A tryptophan in a loop is the landmark of this site on a STAS domain-containing protein from Streptomyces. Helical leucines lie nearby, along with loops rich in aspartate. The binder is a nanobody, and each chain is numbered sequentially rather than by an antibody scheme. All structures and effects on binding come from prediction, not laboratory measurement.

Target: MGTRIALSPGGRAATLTVDSDIDDRARPGIESAAARLPFTVRYLTLDLARVDFVDSSLLHVLRTVDLSVSGRGGLLRVRGLRPQPSRLLTLAADLWPEARWQAYAATAGSN

Starting nanobody: DVQLVESGGGLVQPGGSLRLSCAASESIESILLMAWYRQGPGEQRELVAVITSNSKTHYADSVKGRFTISRDNAKNMVYLLMSNLRPEDTAVYYCNRLNSRPWGQGTQVTVSS

Computed backbone of the complex, before any changes:
Amino acid sequence: MGTRIALSPGGRAATLTVDSDIDDRARPGIESAAARLPFTVRYLTLDLARVDFVDSSLLHVLRTVDLSVSGRGGLLRVRGLRPQPSRLLTLAADLWPEARWQAYAATAGSN
Amino acid sequence: DVQLVESGGGLVQPGGSLRLSCAASESIESILLMAWYRQGPGEQRELVAVITSNSKTHYADSVKGRFTISRDNAKNMVYLLMSNLRPEDTAVYYCNRLNSRPWGQGTQVTVSS
């Protein structure tokens, strides 16, 4: 149940909505949904507004999905970080300041 | 799944020190993050310290300067050296791969007041 895709009318943007915890069980479904996106998708939003709990699987998911989208010249952004997922990304940004963790946390609009 | 077993807790006076140990059932060399958490009576579990596979660290503000996390890949061990202990450090301490379920049994630290 936990992952849905919505495409824009022109097929250039997509929103991938996660409606479950992000852990090892959820990870394959999220990555598979991103891999099935039409190659025309250039702007992907990962919507986490309904996600209360994440473990380190969130970091793996973001890396895999970002690589897929950026490999086609596209952009990934994150929307709707709840407090616990936001704290995990802030921790990741502190540990790996050269990676994109800070960018995801900043663009998600935290509120 | 990698099983993690916490040990080294006990009763200690304020200002004392303890070293907690986390024994892993498999190699920890490639595990991205290892962490210590704690849960005091009636409280939510909170992150205490994190160490990465290349030994970068992060500490909660409440323990910074007093606690040191370290790892020994050859022994498959992660440690938490706790110094200058305070009564508010009393908690069950857990070793984990960052919010990974299920949680271990933990090890009790009690700082007498």

Edits are always in the binder. Each variant is compared with the parent sequence, the best design up to that point.

## Variant 1: positions 32 and 99

Isoleucine goes in place of Leu32, a CDR1 residue touching target Trp96, and serine in place of Asn99, a CDR3 residue against target Phe53 and Asp55. Together they are predicted to diminish binding. The complex cannot be modelled reliably, and neither edit can be singled out.

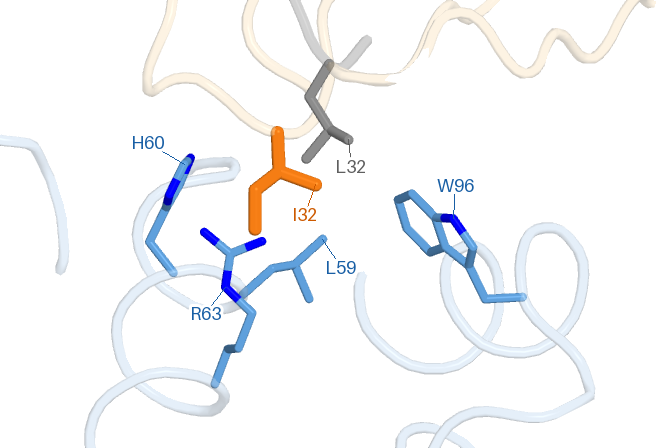
Isoleucine in place of Leu32, with the old side chain gray, the new one orange, and target Leu59, His60, Arg63 and Trp96 blue. Each close-up shows one of several predicted models, with close polar atoms joined by dashes; some don't hold up in repeat predictions, and the text doesn't count them.

## Variant 2: position 98

This variant has phenylalanine in place of Leu98, which meets target Ser56, Leu88 and Leu91 from CDR3. Predicted affinity is essentially unchanged, so the parent sequence stays. The ring keeps both leucine contacts, suggesting that one hydrophobic group can stand in for another, while gains and losses elsewhere may cancel.

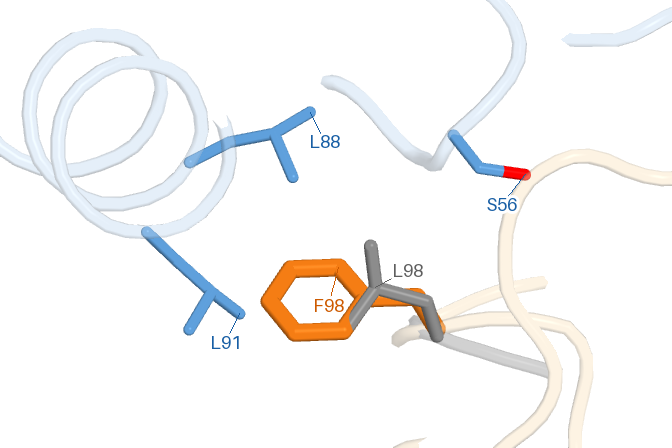
Phenylalanine in place of Leu98, with target Ser56, Leu88 and Leu91.

## Variant 3: positions 32 and 52

Lysine in place of Leu32 accompanies phenylalanine in place of Thr52 in CDR2. Both original residues touch target Trp96, and the threonine also meets target Leu95. Predicted affinity decreases sharply, and the binder's placement is uncertain. Charge beside a hydrophobic surface, crowding by the ring, or both could be responsible.

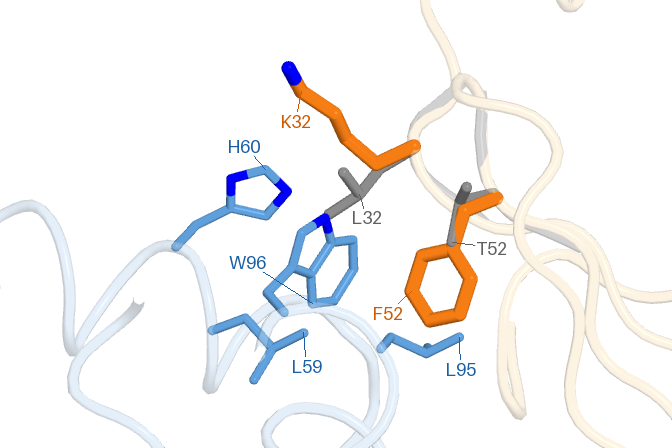
Lysine in place of Leu32 and phenylalanine in place of Thr52, overlaid on the parent pose with target Leu59, His60, Leu95 and Trp96.

## Variant 4: positions 33 and 56

Glutamate goes in place of Leu33, which rests against target Trp96 from CDR1, and arginine in place of Lys56, a CDR2 residue that touches target Leu95 and hydrogen-bonds to its backbone. The pair is expected to hurt binding, and no dependable structure emerges. Burying a carboxylate may be costly, though the edits are not separated here.

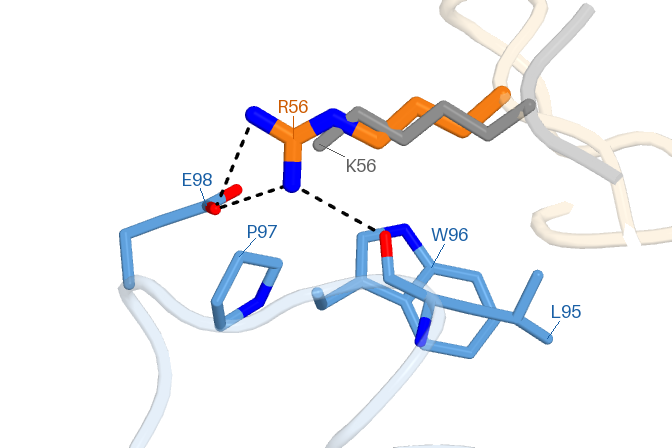
Arginine in place of Lys56, with target Leu95, Trp96, Pro97 and Glu98.

## Variant 5: position 101

Here glutamate stands in place of Arg101, a CDR3 residue that forms a salt bridge with target Asp21 and lies against target Phe53. The edit is predicted to diminish binding greatly. The modelled contacts are unreliable, but reversing the charge probably turns attraction to the aspartate into repulsion.

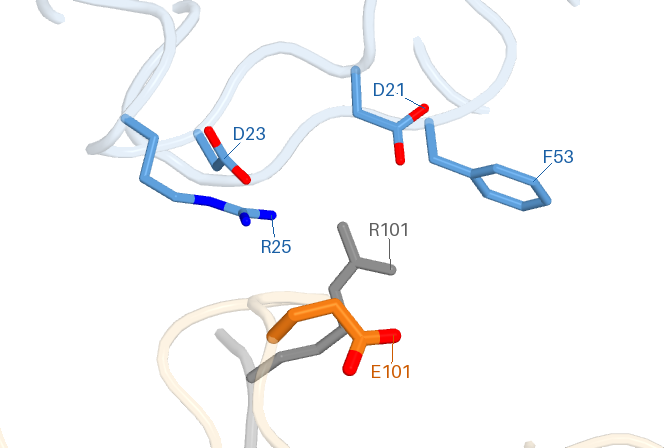
Glutamate in place of Arg101, with target Asp21, Asp23, Arg25 and Phe53.

## Variant 6: position 101

Tyrosine in place of Arg101 presents a neutral ring to the same target partners, Asp21 and Phe53. A large decrease in predicted affinity follows, with no settled binding geometry. Since neutral and acidic replacements both fare badly, the positive charge itself appears important.

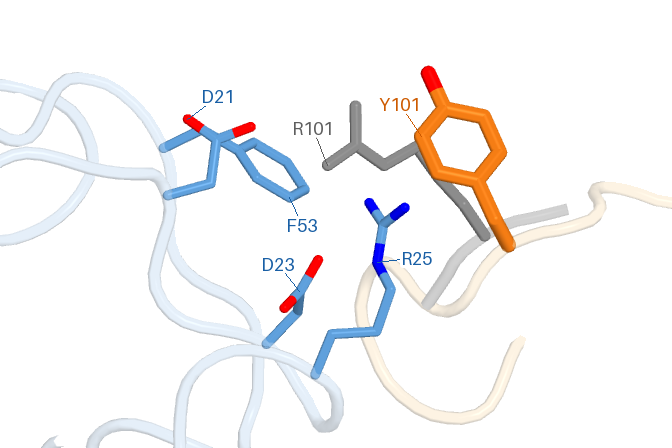
Tyrosine in place of Arg101, overlaid on the parent pose with target Asp21, Asp23, Arg25 and Phe53.

## Variant 7: position 33

The edit is tryptophan in place of Leu33, a neighbor of target Trp96. It is expected to hurt binding severely. The model cannot position the binder with confidence, possibly because the indole is too large for the available space.

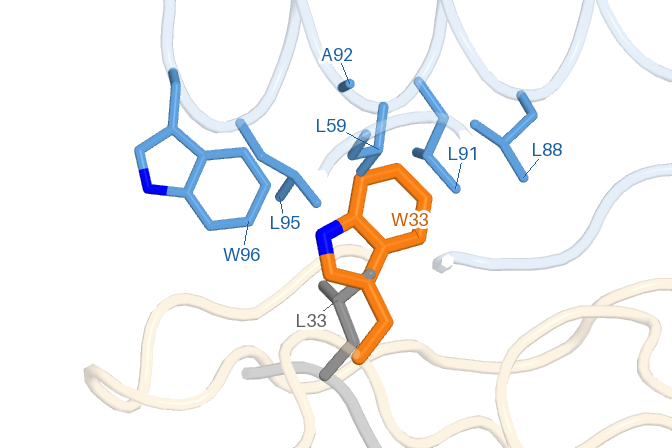
Tryptophan in place of Leu33, with target Leu59, Leu88, Leu91, Leu95 and Trp96.

## Variant 8: positions 52 and 98

Alanine goes in place of Thr52, which touches target Leu95 and Trp96, and proline in place of Leu98, which touches target Ser56, Leu88 and Leu91. Predicted binding holds roughly steady, and neither edit is kept. Alanine retains both contacts, whereas proline only grazes target Asp55 and Ser56. New contacts from binder Leu33 to target Leu59 and binder Asn54 to target Trp96 may compensate.

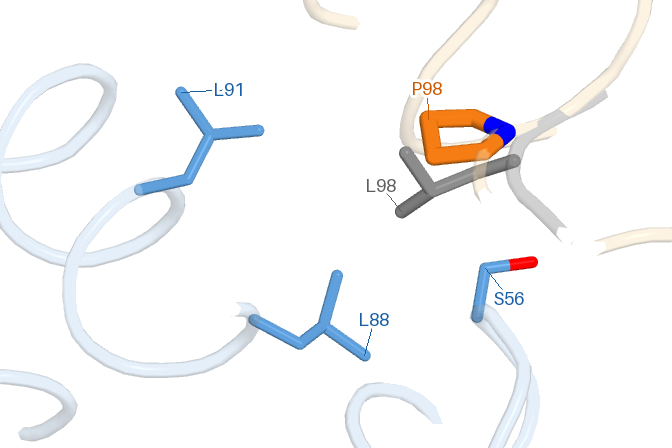
Proline in place of Leu98, with target Ser56, Leu88 and Leu91.

## Variant 9: positions 52 and 101

Tryptophan in place of Thr52, beside target Leu95 and Trp96, is combined with tyrosine in place of Arg101, the partner of target Asp21 and Phe53. Predicted affinity decreases steeply, and the complex is poorly defined. The tyrosine edit causes a large drop alone, so the tryptophan's effect is unknown.

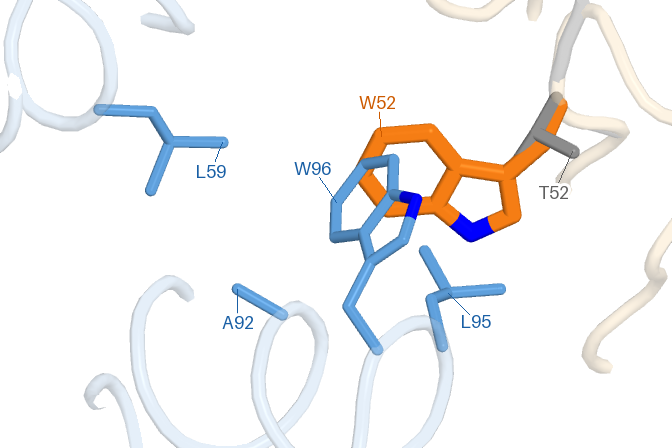
Tryptophan in place of Thr52, overlaid on the parent pose with target Leu59, Ala92, Leu95 and Trp96.

## Variant 10: position 97

This variant carries threonine in place of Arg97, a CDR3 residue that merely brushes target Ser56. Binding is predicted to diminish substantially, and no trustworthy pose results. So slight a contact does not explain the loss, although arginine may support the loop or complement the acidic surroundings.

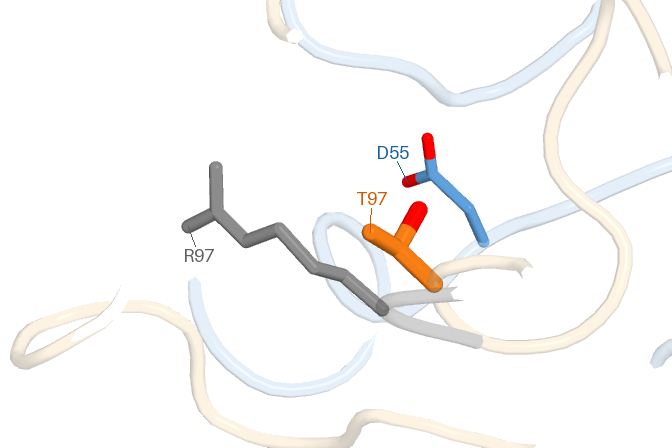
Threonine in place of Arg97, with target Asp55.

## Variant 11: position 33

Methionine in place of Leu33 alters the side chain facing target Trp96. It is expected neither to help nor to hurt appreciably, and the parent sequence stands. Methionine additionally reaches target Leu59, Ala92 and Leu95. However, the hydrogen bonds from binder Lys56 to target Leu95 and binder His58 to target Asp94 disappear, perhaps offsetting that gain.

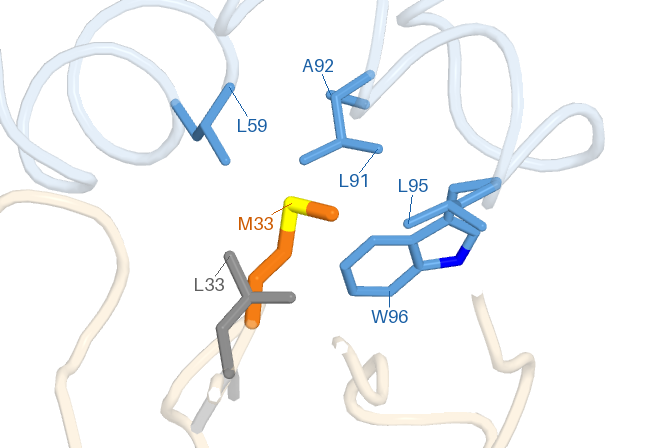
Methionine in place of Leu33, with target Leu59, Leu91, Ala92, Leu95 and Trp96.

## Variant 12: position 99

Serine in place of Asn99, which contacts target Phe53 and Asp55, now appears alone. Predicted affinity decreases, and the modelled arrangement is doubtful. Serine may be too short to preserve those contacts. This edit could account for the result of variant 1, leaving isoleucine at position 32 unresolved.

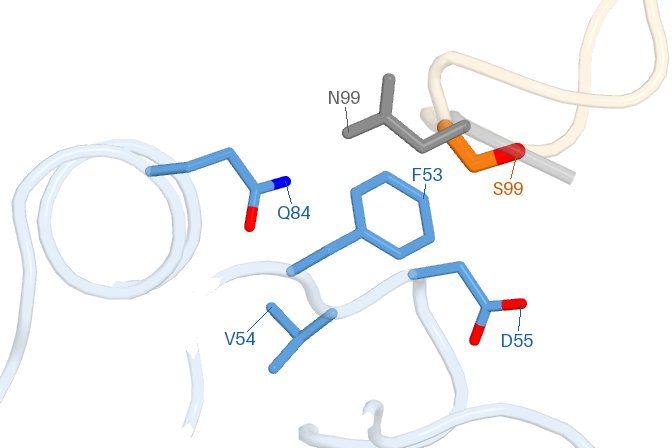
Serine in place of Asn99, with target Phe53, Val54, Asp55 and Gln84.

## Variant 13: position 33

Isoleucine in place of Leu33 changes the branching next to target Trp96. Little changes in predicted binding, and the edit is not adopted. Isoleucine keeps that contact and adds target Leu59, while binder Val50 loses target Leu91. Medium-sized hydrophobic residues seem largely interchangeable here.

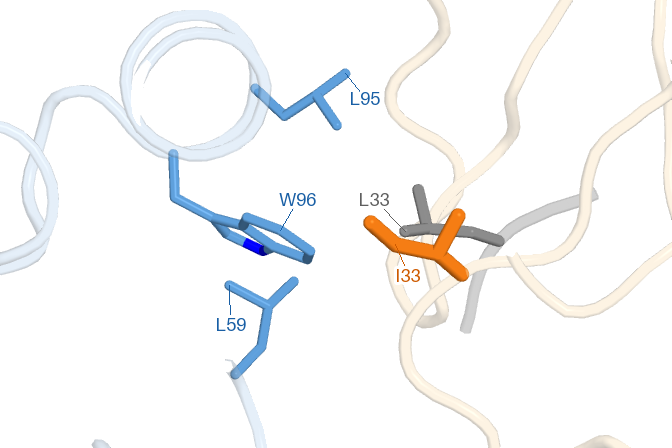
Isoleucine in place of Leu33, with target Leu59, Leu95 and Trp96.

## Variant 14: position 50

Proline goes in place of Val50, a CDR2 residue touching target Leu91. This is expected to hurt binding, and the binding mode becomes uncertain. Other variants lose the valine's contact without penalty, so distortion of the backbone by proline is the likelier cause.

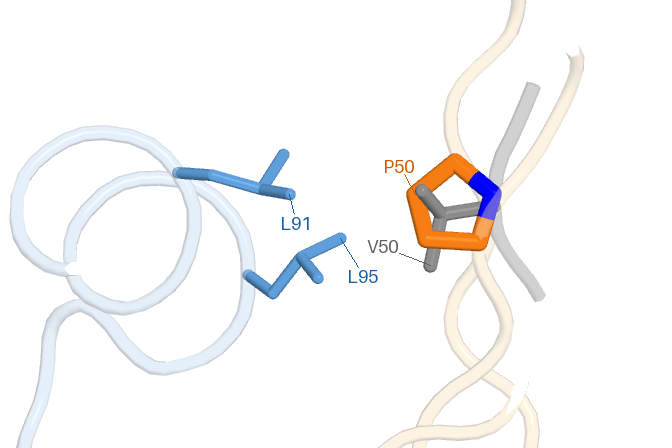
Proline in place of Val50, with target Leu91 and Leu95.

## Variant 15: position 98

The edit is tyrosine in place of Leu98, the neighbor of target Ser56, Leu88 and Leu91. It is predicted to boost binding, and this variant becomes the parent sequence. Tyrosine retains both leucine contacts and meets target Asp55, while binder Arg97 gains a backbone hydrogen bond to target Ser56. That bond also appears with phenylalanine, which brings no gain. The hydroxyl may therefore matter, perhaps by suiting the polar edge of the leucine patch.

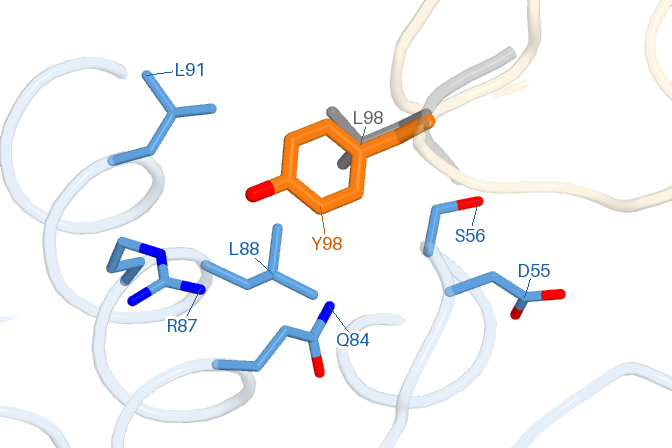
Tyrosine in place of Leu98, with target Asp55, Ser56, Gln84, Arg87, Leu88 and Leu91.

## Variant 16: position 33

Alanine goes in place of Leu33, which now touches both Leu59 and Trp96 of the target. Predicted affinity decreases dramatically, and the pose cannot be trusted. Alanine probably leaves a gap that leucine, isoleucine and methionine fill and that tryptophan overfills.

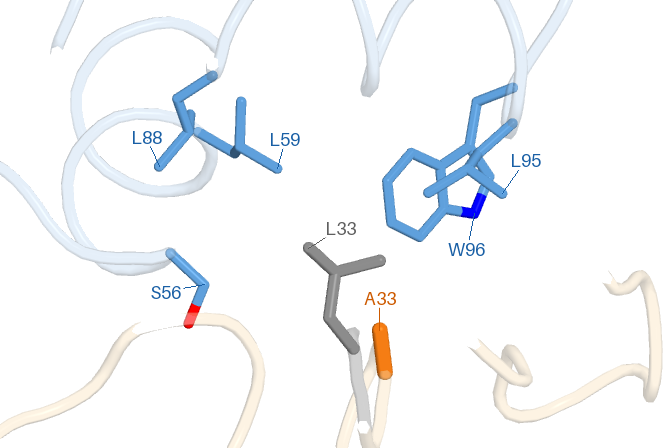
Alanine in place of Leu33, with target Ser56, Leu59, Leu88, Leu95 and Trp96.

## Variant 17: position 100

On the Tyr98 parent sequence, histidine goes in place of Ser100, a CDR3 residue only lightly touching target Asp55. The edit is expected to help binding and is carried forward. Histidine lies against that aspartate and hydrogen-bonds to both it and target Ser56. Its longer polar side chain likely reaches partners that serine cannot.

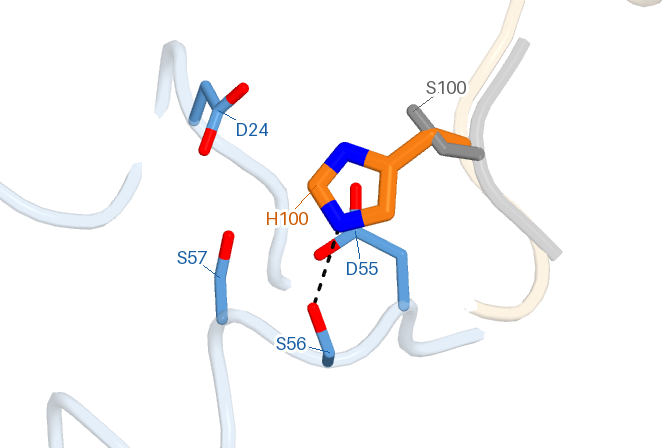
Histidine in place of Ser100, with target Asp24, Asp55, Ser56 and Ser57.

## Variant 18: positions 52 and 56

Serine goes in place of Thr52, which contacts target Leu95 and Trp96, and arginine in place of Lys56, which contacts target Leu95. Predicted affinity increases, and both edits are kept. Serine preserves the threonine's contacts, and arginine extends to target Pro97. Binder Val50 regains target Leu91, although binder His58 loses its hydrogen bond to target Asp94. The wider coverage may explain the gain, but neither edit can be credited alone. Arginine's presence here also points to glutamate as the likelier liability in variant 4.

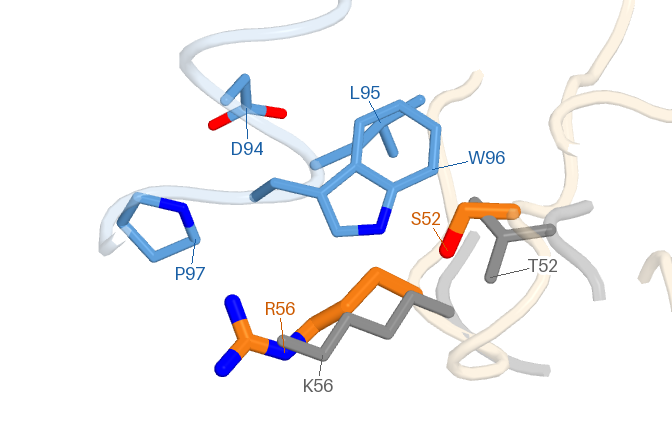
Serine in place of Thr52 and arginine in place of Lys56, with target Asp94, Leu95, Trp96 and Pro97.

## Final design

Variant 18 is the best design overall, carrying Ser52, Arg56, Tyr98 and His100. Its interface is modelled with confidence, and its predicted binding is far stronger than that of the starting nanobody.

Final sequence: DVQLVESGGGLVQPGGSLRLSCAASESIESILLMAWYRQGPGEQRELVAVISSNSRTHYADSVKGRFTISRDNAKNMVYLLMSNLRPEDTAVYYCNRYNHRPWGQGTQVTVSS

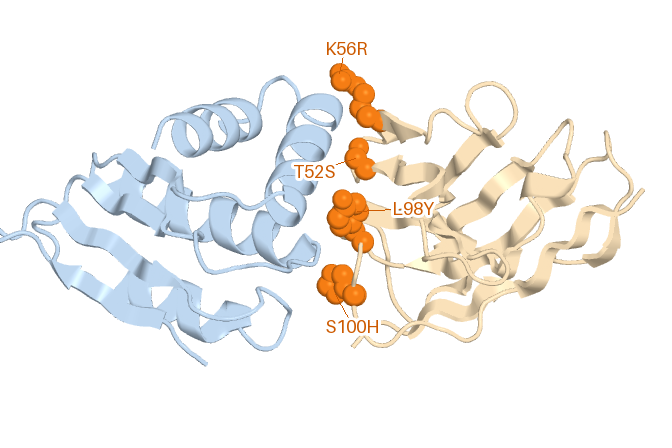
The final complex, with the target pale blue, the binder pale orange, and side chains that differ from the start as orange spheres.

## What the predictions favor

At the target's acidic loops, the predictions favor positive charge and hydrogen bonding from CDR3. In the final model, binder Arg101 forms salt bridges with target Asp21 and Asp23, and binder Arg97 with target Asp24. Binder Asn99 covers target Phe53 and Asp55, while binder His100 bonds to target Asp55 and Ser56.

At the hydrophobic surface, they favor a well-matched size. Binder Leu32 and a medium-sized hydrophobic residue at position 33 cover target Leu59 and Trp96. Tyrosine at binder position 98 suits target Leu88 and Leu91, with binder Val50 and His58 also meeting the latter. A small residue at binder position 52, paired with Arg56, fits target Leu95, Trp96 and Pro97.

The predictions argue against replacing binder Arg97 or Arg101, shortening Asn99, placing proline at position 50, or making position 33 very small or very large. Charges at positions 32 and 33 and aromatic rings at position 52 also look unfavorable, though that evidence comes only from paired edits.